# Nanobody changes against 7-cyano-7-deazaguanine synthase

Target, bacterial 7-cyano-7-deazaguanine synthase: MTPSEQVLEENRGYVSQFPKNKKVVMIVSGGLDSIATSARLMEEFDMEIFPLHIHRGQTNTNAEHNAVKFFTDYFQERYGKDKFHTPQMITVNVPPTEFKKDLLPYTKVKGHPMRDPVMHLLGVEYAVAVSQTSDQPVKTVYCAIVPEDYFPHSSLDGLRANTVSTCINMGDWDWQISSPNIDPFLSTPFGKKEEIAWCMERQIPIGKTISCNEASEKTNHLACGLCKSCFRRHTAFTNLGFEDPTEYYEKPHFEQFL

Starting nanobody, the first baseline: EVQLVESGGGLVQAGGSLRLSCAASGFSISRSNMYWYRQAPGKEREWVAAIYVRGSTSYADSVKGRFTISRDNSKNTVYLQMNSLKPEDTAVYYCNVDYIIEEGDYDTYWGQGTQVTVSS

Predicted complex (target, then binder):
């Protein structure tokens, strides 16, 4: 048990648990992990999701937005509008644009400073807003961090520390920030291989998720079929024995990566 | 030069055990997501087990409770302990790595495989 987990146990009698009222805010990006996690939360764990989508200033912002809209319609049809609510869309640059030019060097090892915690705290603010119109308070924010993620701010330790900070600053020990994919109190580890297999078995159209960072007006907001991210996505499907369901702007060509 | 060399395969009777090794060179397994896959004759390749960069593990349903993935960072080696072997476990077993190069970037490598044959 880590120090943050000890603090949670001492102040509330548990480290992490699915909320009894089943209501959660989910950070949804339109990528595989967030879509698979949302589906699994609704189908396996019977959660009611209030999705938050953050336009962070990334190149593929519109492709992600389109994916979120597609999966909103899909999940509302499959699970119901009372299980997957219409997403709240916000625009908050993470990091702020003023910092990127000359003030925040890119780090290839640690990613953008504090990106995930900032997004999760925006999730807390949305949970407060939802609680104003919900019949029960929403105090759980989930994200789709997977076991493959290696950045310090994309870790279980990071989620626990952010939970403790939120509880203290909100004066309320019921707050939770976590990911069902890495939290052992919620589920066994659930990585990208499990996500792909789980979704494909259930015919969830994960070909519509976005992994391509080059998806823009030039590609009609589709995966480009030429970049390293597209290659990794393609091989993630084929290494598991699936045909790649992704819609590409151009016929994919990956010979340069072989 | 990234290389993965599997060893420890062989012929074993049903109910027996084998320990596979995957010796890695050219990178550190401590900063990598490492996997075992297998492919039986005439079948699609299937994922068997994962050990993630932070040390958690996951398994395919068909091997849960029988197989254990582990690693020894000092030897740069990943293991697959296979217990209670069944004829259905007969396959070529492959070690696989997603070696993290930089933020959001990785390369994938495969070993040559080691044959496991389980007789009834």
């Amino acid at each position: 048990m880590t120090p943050s987990e000890q603090v949670l146990e001492e102040n509330r009698g548990y480290v992490s648990q699915f909320p009894k009222n089943k209501k959660v805010v989910m950070i949804v990006s339109g990528g595989l992990d967030s879509i698979a996690t949302s589906a699994r939360l609704m189908e396996e764990f019977d959660m009611e999701i209030f999705p938050l989508h953050i336009h962070r200033g990334q190149t593929n912002t519109n492709a992600e937005h389109n994916a979120v809209k597609f999966f909103t319609d899909y999940f509302q049809e499959r699970y119901g509008k009372d299980k997957f609510h219409t997403p709240q869309m916000i625009t908050v640059n993470v990091p702020p644009t003023e910092f990127k030019k000359d003030l925040l060097p890119y780090t290839k090892v640690k990613g953008h400073p504090m990106r995930d915690p900032v997004m999760h705290l925006l999730g807390v603010e949305y949970a407060v807003a939802v609680s104003q119109t919900s019949d029960q308070p929403v105090k759980t924010v989930y994200c789709a961090i997977v076991p493959e993620d290696y950045f310090p701010h994309s870790s279980l330790d990071g989620l626990r520390a952010n939970t403790v900070s939120t509880c203290i600053n909100m004066g309320d020990w019921d707050w939770q920030i976590s990911s069902p994919n890495i939290d052992p109190f919620l589920s066994t580890p659930f990585g990208k291989k499990e996500e792909i297999a789980w979704c494909m078995e259930r015919q969830i159209p994960i070909g519509k998720t976005i992994s391509c960072n080059e998806a823009s007006e030039k590609t009609n907001h589709l995966a480009c079929g030429l970049c390293k991210s597209c290659f990794r996505r393609h091989t993630a499907f084929t290494n598991l024995g699936f045909e790649d369901p992704t819609e590409y702007y151009e016929k994919p060509h990956f010979e340069q990566f072989l | 030069e990234v290389q993965l060399v599997e060893s420890g395969g062989g012929l074993v009777q049903a109910g027996g055990s084998l320990r596979l090794s995957c010796a890695a060179s050219g990178f550190s397994i401590s900063r990598s997501n490492m996997y075992w896959y297998r492919q039986a004759p005439g079948k699609e390749r299937e994922w068997v087990a994962a050990i993630y960069v932070r040390g958690s593990t996951s398994y395919a349903d068909s091997v849960k409770g029988r197989f254990t993935i582990s690693r020894d960072n000092s030897k740069n080696t990943v293991y697959l302990q296979m217990n209670s072997l069944k004829p259905e476990d007969t396959a070529v077993y492959y070690c696989n790595v997603d070696y993290i190069i930089e933020e959001g970037d990785y390369d994938t490598y495969w070993g040559q495989g080691t044959q496991v044959t389980v007789s009834s």

The structures here are computed, and what this document calls a binding effect is a computer's prediction, not a measurement. Residues are numbered sequentially along each chain.

## 1. Y52->N and S58->V

Q: Both changes fall in the binder's CDR2. What happens when Y52 becomes N and S58 becomes V?

A: The candidate ranks far worse, so the baseline stays. In the baseline, binder Y52 lies against target P147 and E148, while S58 hydrogen-bonds to target E194. With both replaced, the model no longer places the complex with confidence. A likely reason is that N lacks an aromatic ring and V cannot make a side-chain hydrogen bond, but the two losses cannot be separated.

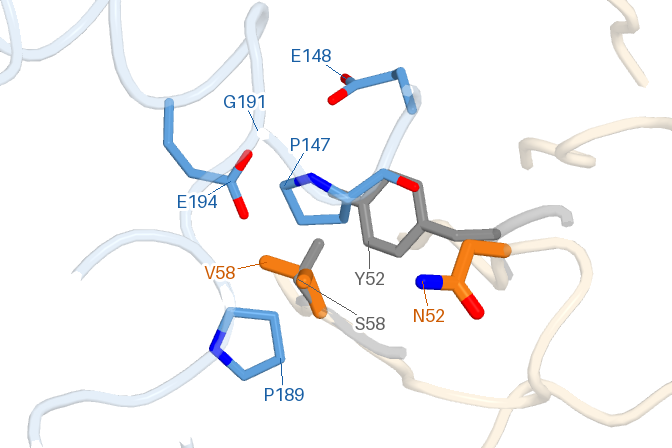
Y52->N and S58->V laid onto the earlier design's pose, with the old side chains gray, the new ones orange and target P147, E148, P189, G191 and E194 blue. In every panel, a dashed line is a polar contact in that particular model; a bond that most other predictions lack is treated as absent in the text.

## 2. V53->F and Y99->D

Q: One change enlarges a CDR2 side chain, and the other puts an acid in CDR3. How does the pair fare?

A: It is predicted to stabilize the complex, and both changes are carried into the new baseline. F53 keeps V53's contact with target Y150, now with an aromatic ring. Y99 had no steady partner, and D99 only grazes E148 and Y150. Nearby, binder D98 gains a salt bridge with target K193, and I101 replaces I100 against Y150. The larger ring and the added negative charge may both help, though neither is tested alone.

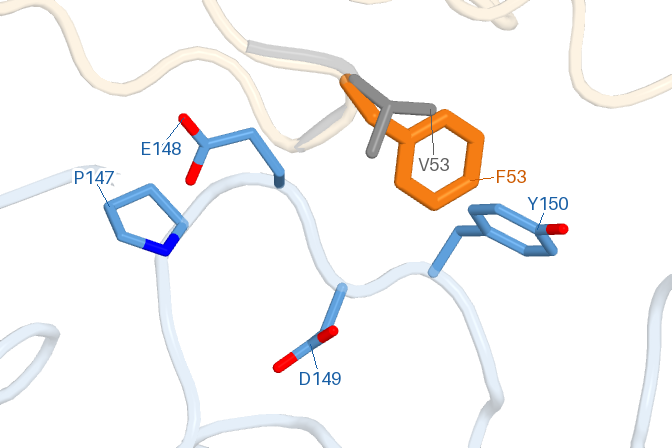
V53->F near target P147, E148, D149 and Y150.

## 3. N33->H and R54->M

Q: N33 is in CDR1 and R54 in CDR2. Can they become H and M?

A: The predicted effect is strongly negative, and the baseline is kept. N33 hydrogen-bonds through its side chain to the backbone of target E148. R54 does the same to the backbone of Y150 and F151, and also rests on Y150 and S155. The candidate has no reliable predicted pose. M has neither the charge nor the hydrogen-bonding ability of R, which plausibly matters here, but H33 may share the blame.

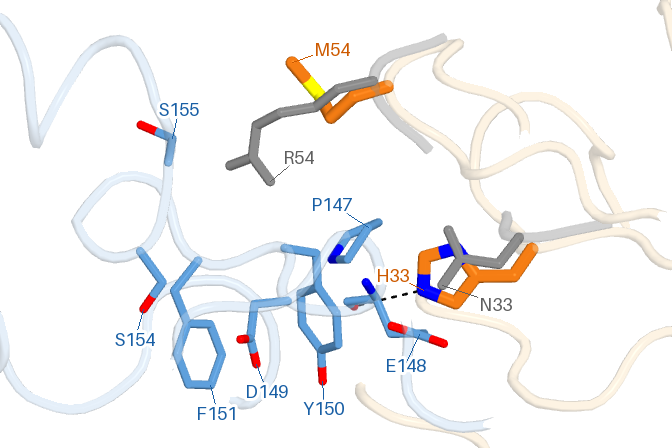
R54->M and N33->H near target P147, E148, D149, Y150, F151, S154 and S155.

## 4. D98->S and D105->S

Q: What if two CDR3 acids both become small, neutral S?

A: This candidate underperforms the baseline in silico and is not adopted. D98 had a salt bridge with target K193, and D105 had one with target K108. S98 only brushes R232, and S105 finds no lasting partner. Losing two negative charges beside a basic patch is the probable cause; how much each contributes is unknown.

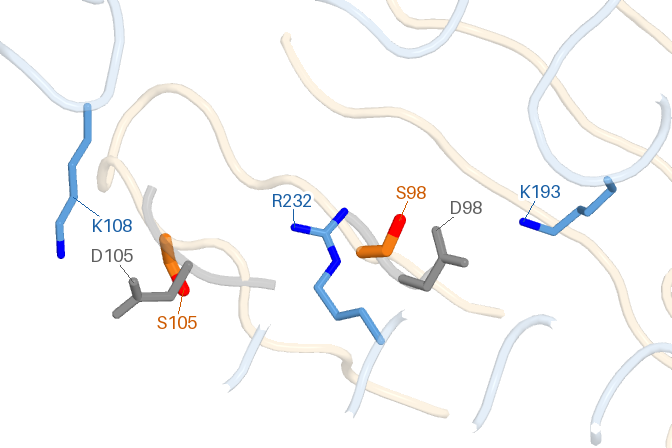
D98->S and D105->S near target K108, K193 and R232.

## 5. Y52->R and D98->E

Q: Here CDR2 gains a positive charge, while CDR3 keeps its negative charge on a longer side chain. Is that tolerated?

A: No: the candidate ranks far below the baseline, which remains in place. Y52's contact with target P147 and E148 and D98's salt bridge with K193 are both lost from any trustworthy pose. R might have been expected to suit acidic E148, so charge alone does not seem to replace the tyrosine ring. The longer E98 could also contribute.

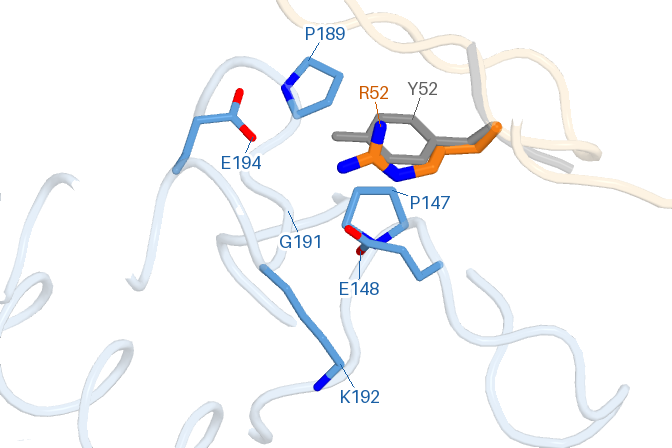
Y52->R laid onto the earlier design's pose, near target P147, E148, P189, G191, K192 and E194.

## 6. S56->P and D105->S

Q: S56 sits in CDR2 and D105 in CDR3. What do P and S do in their places?

A: Together they are predicted to be deleterious, and the baseline does not change. P56 still touches target P189, as S56 did. S105, however, lacks D105's salt bridge with target K108. New backbone hydrogen bonds from D98 and Y106 to R232 do not rescue the ranking. The lost charge pair is the clearest candidate cause, although P56 is not cleared.

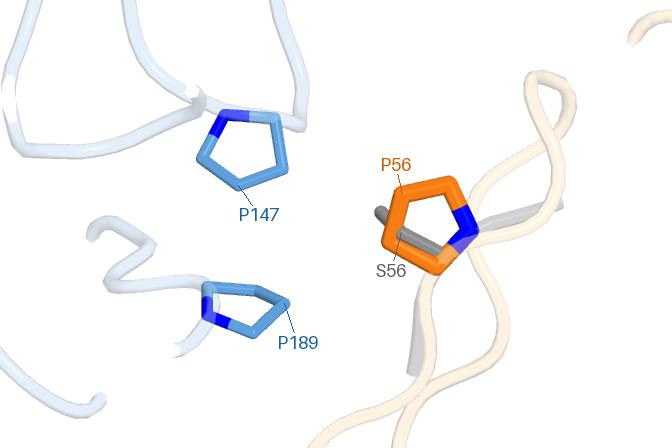
S56->P near target P147 and P189.

## 7. F53->V and R54->G

Q: Two neighbouring CDR2 residues are cut back, F53 to V and R54 to G. Does the loop still work?

A: The pair is predicted to destabilize the complex severely, so F53 and R54 stay. F53 had covered target Y150, and R54 had bonded to the backbone of Y150 and F151 while resting on Y150 and S155. No dependable pose remains. V53 was present in the starting design, so the loss of R54's whole side chain is the more suspect change, but this is not isolated.

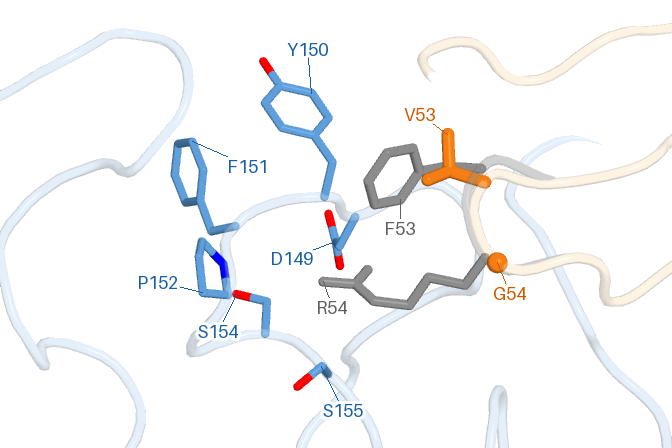
R54->G and F53->V laid onto the earlier design's pose, near target D149, Y150, F151, P152, S154 and S155.

## 8. S56->T and Y59->S

Q: Both changes are at the edge of CDR2's contact area. Do they matter?

A: The pair is predicted to be neutral, ranking about level with the baseline, which is retained. S56 rests on target P189; T56 makes only light contact with P147 and P189. Y59 has a slight contact with target E194, and S59 keeps one. So little changes at the interface that a level result is unsurprising.

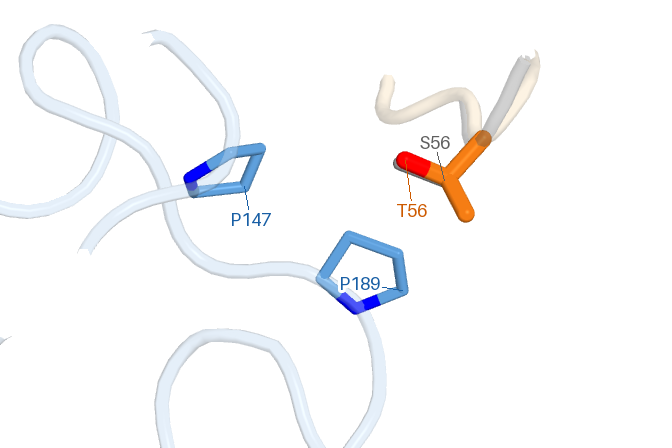
S56->T near target P147 and P189.

## 9. Y35->L and Y59->L

Q: What follows when a CDR1 tyrosine and a CDR2 tyrosine both become L?

A: The candidate is predicted to be highly deleterious, and the baseline holds. Y35 lies against target K193, whereas Y59 only grazes E194. The model cannot settle on a pose for the variant. L is greasy but not aromatic, so losing Y35's ring over K193 is a reasonable suspicion, not a proof.

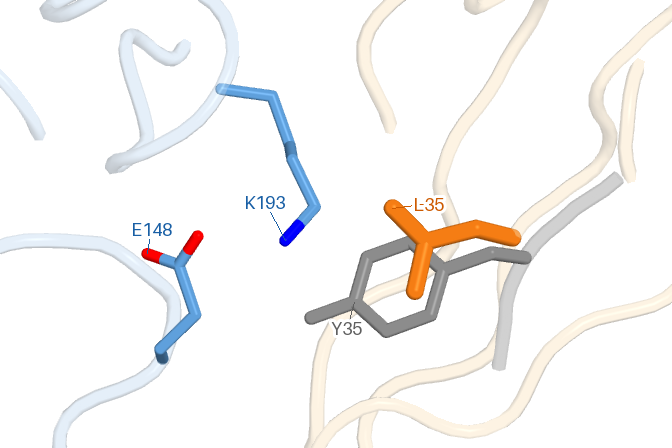
Y35->L near target E148 and K193.

## 10. Y35->E and I101->F

Q: E could pair with a lysine, and F is a bulkier hydrophobic residue than I. Does this combination work?

A: It ranks far worse than the baseline and is set aside. Y35 had rested on target K193, and I101 on V109 and Y150; neither contact can be relied on in the variant. Even a charge opposite to K193's does not visibly make up for the missing tyrosine. The extra bulk of F101 may also be harmful.

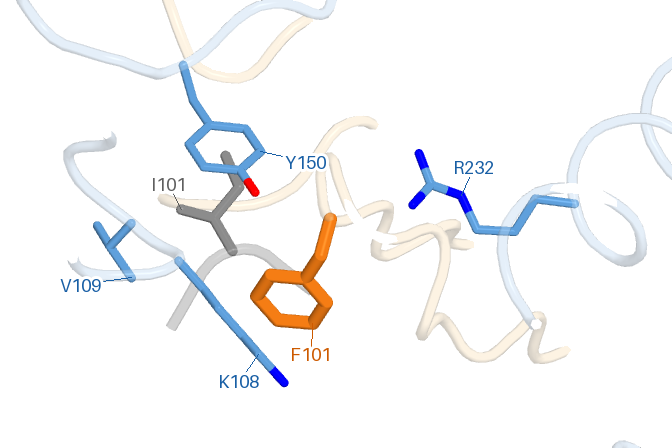
I101->F laid onto the earlier design's pose, near target K108, V109, Y150 and R232.

## 11. D98->T and D105->S

Q: CDR3 again loses two acids, this time with T at 98. What is the result?

A: The predicted effect is negative and large, and both acids stay in the baseline. The salt bridges from D98 to target K193 and from D105 to target K108 have no neutral equivalent, and confidence in the pose collapses. Lost charge is again the simplest explanation. The contacts do not show why this pair falls further than S with S.

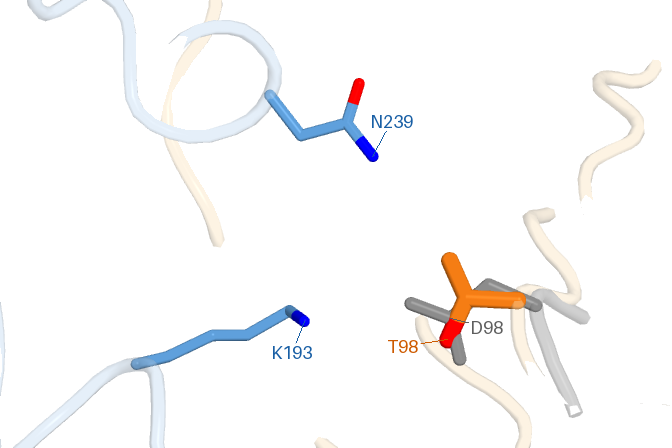
D98->T near target K193 and N239.

## 12. S56->T and G104->K

Q: T returns at 56 in CDR2, now alongside K at 104 in CDR3. What does the pair do?

A: It outperforms the baseline in silico, and both changes are carried forward. T56 touches target P147 and P189 only lightly. K104 forms a backbone hydrogen bond to target K108, as do I100 and E102, and E103 hydrogen-bonds to T107. N33's packing on E148 and D98's salt bridge with K193 disappear. The gains cluster around K104, which suggests that the CDR3 change matters more.

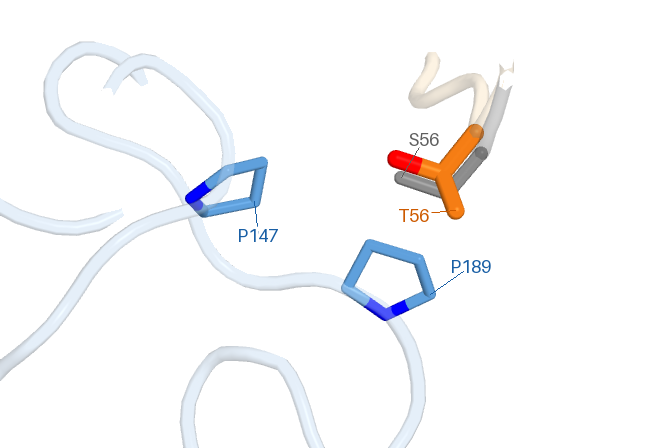
S56->T near target P147 and P189.

## 13. Y52->F and R54->K

Q: These are gentle CDR2 changes: F keeps a ring, and K keeps a positive charge. Are they close enough?

A: Apparently not: the candidate is predicted to destabilize the complex greatly, and the baseline stands. Y52 had covered target P147 and E148, and R54 had bonded to the backbone of D149, Y150 and F151. The variant yields no convincing pose. F lacks tyrosine's hydroxyl, and K has fewer hydrogen-bonding groups than R; either loss could be responsible.

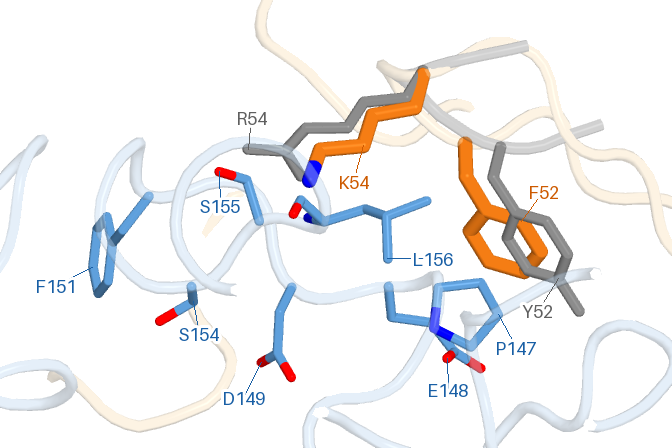
R54->K and Y52->F near target P147, E148, D149, F151, S154, S155 and L156.

## 14. E102->D and K104->G

Q: In CDR3, E102 is shortened to D and K104 goes back to G. How does this compare?

A: It ranks far worse, so E102 and K104 remain. G104 keeps the backbone hydrogen bond to target K108, but D102 loses its own and merely grazes V109. The bonds from I100 to K108 and E103 to T107 also go, as does I101's packing on V109. D98 regains its salt bridge with K193, without rescuing the ranking. A disturbed CDR3 is the likely problem, with the blame unassigned.

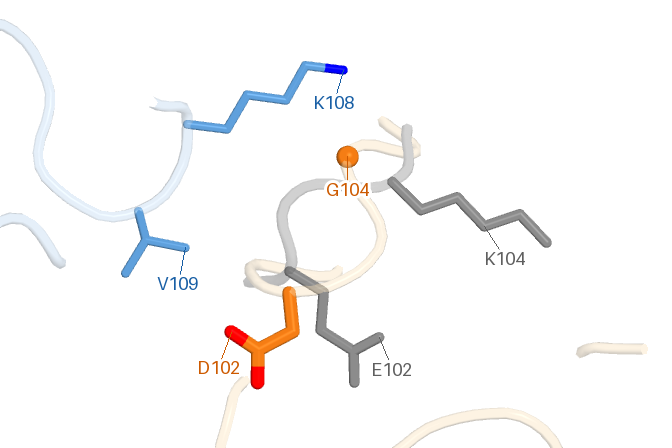
E102->D and K104->G near target K108 and V109.

## The best design

The overall best is the candidate with S56->T and G104->K, built on V53->F and Y99->D. It ranks far better than the starting design, with moderate confidence in its predicted interface.

Final nanobody: EVQLVESGGGLVQAGGSLRLSCAASGFSISRSNMYWYRQAPGKEREWVAAIYFRGTTSYADSVKGRFTISRDNSKNTVYLQMNSLKPEDTAVYYCNVDDIIEEKDYDTYWGQGTQVTVSS

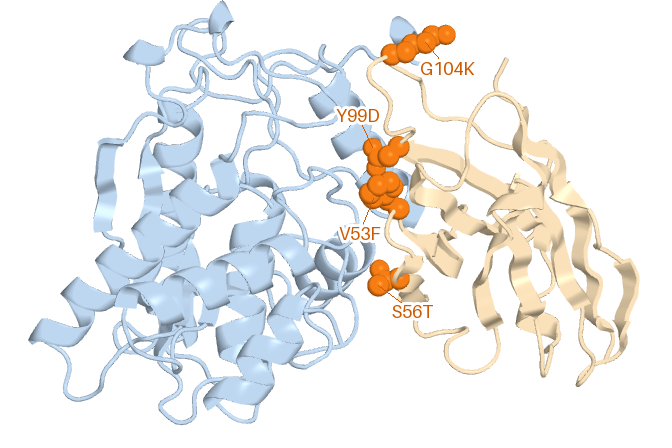
The whole final complex, with the target pale blue, the binder pale orange and the side chains that differ from the start shown as orange spheres.

## What this target wants from a binder

The predictions favor a CDR2 that keeps Y52 against target P147 and E148, an aromatic F53 on Y150, and R54 bonded to the backbone of D149, Y150 and F151. Every candidate that changes Y52 or R54 falls far behind, even with similar residues, though always alongside a second change. Y35 over K193 also looks best left as tyrosine. N33 and S58, which hydrogen-bond to E148 and E194, are safer kept, on thinner evidence.

CDR3 faces the basic residues K108, K193, K228 and R232, so acids at 98 and 105 are favored and neutral replacements are best avoided. D98's exact partner seems flexible: in the final model it pairs with R232 instead of K193. K104 and E102 appear to suit the loop near K108, while position 56 tolerates T.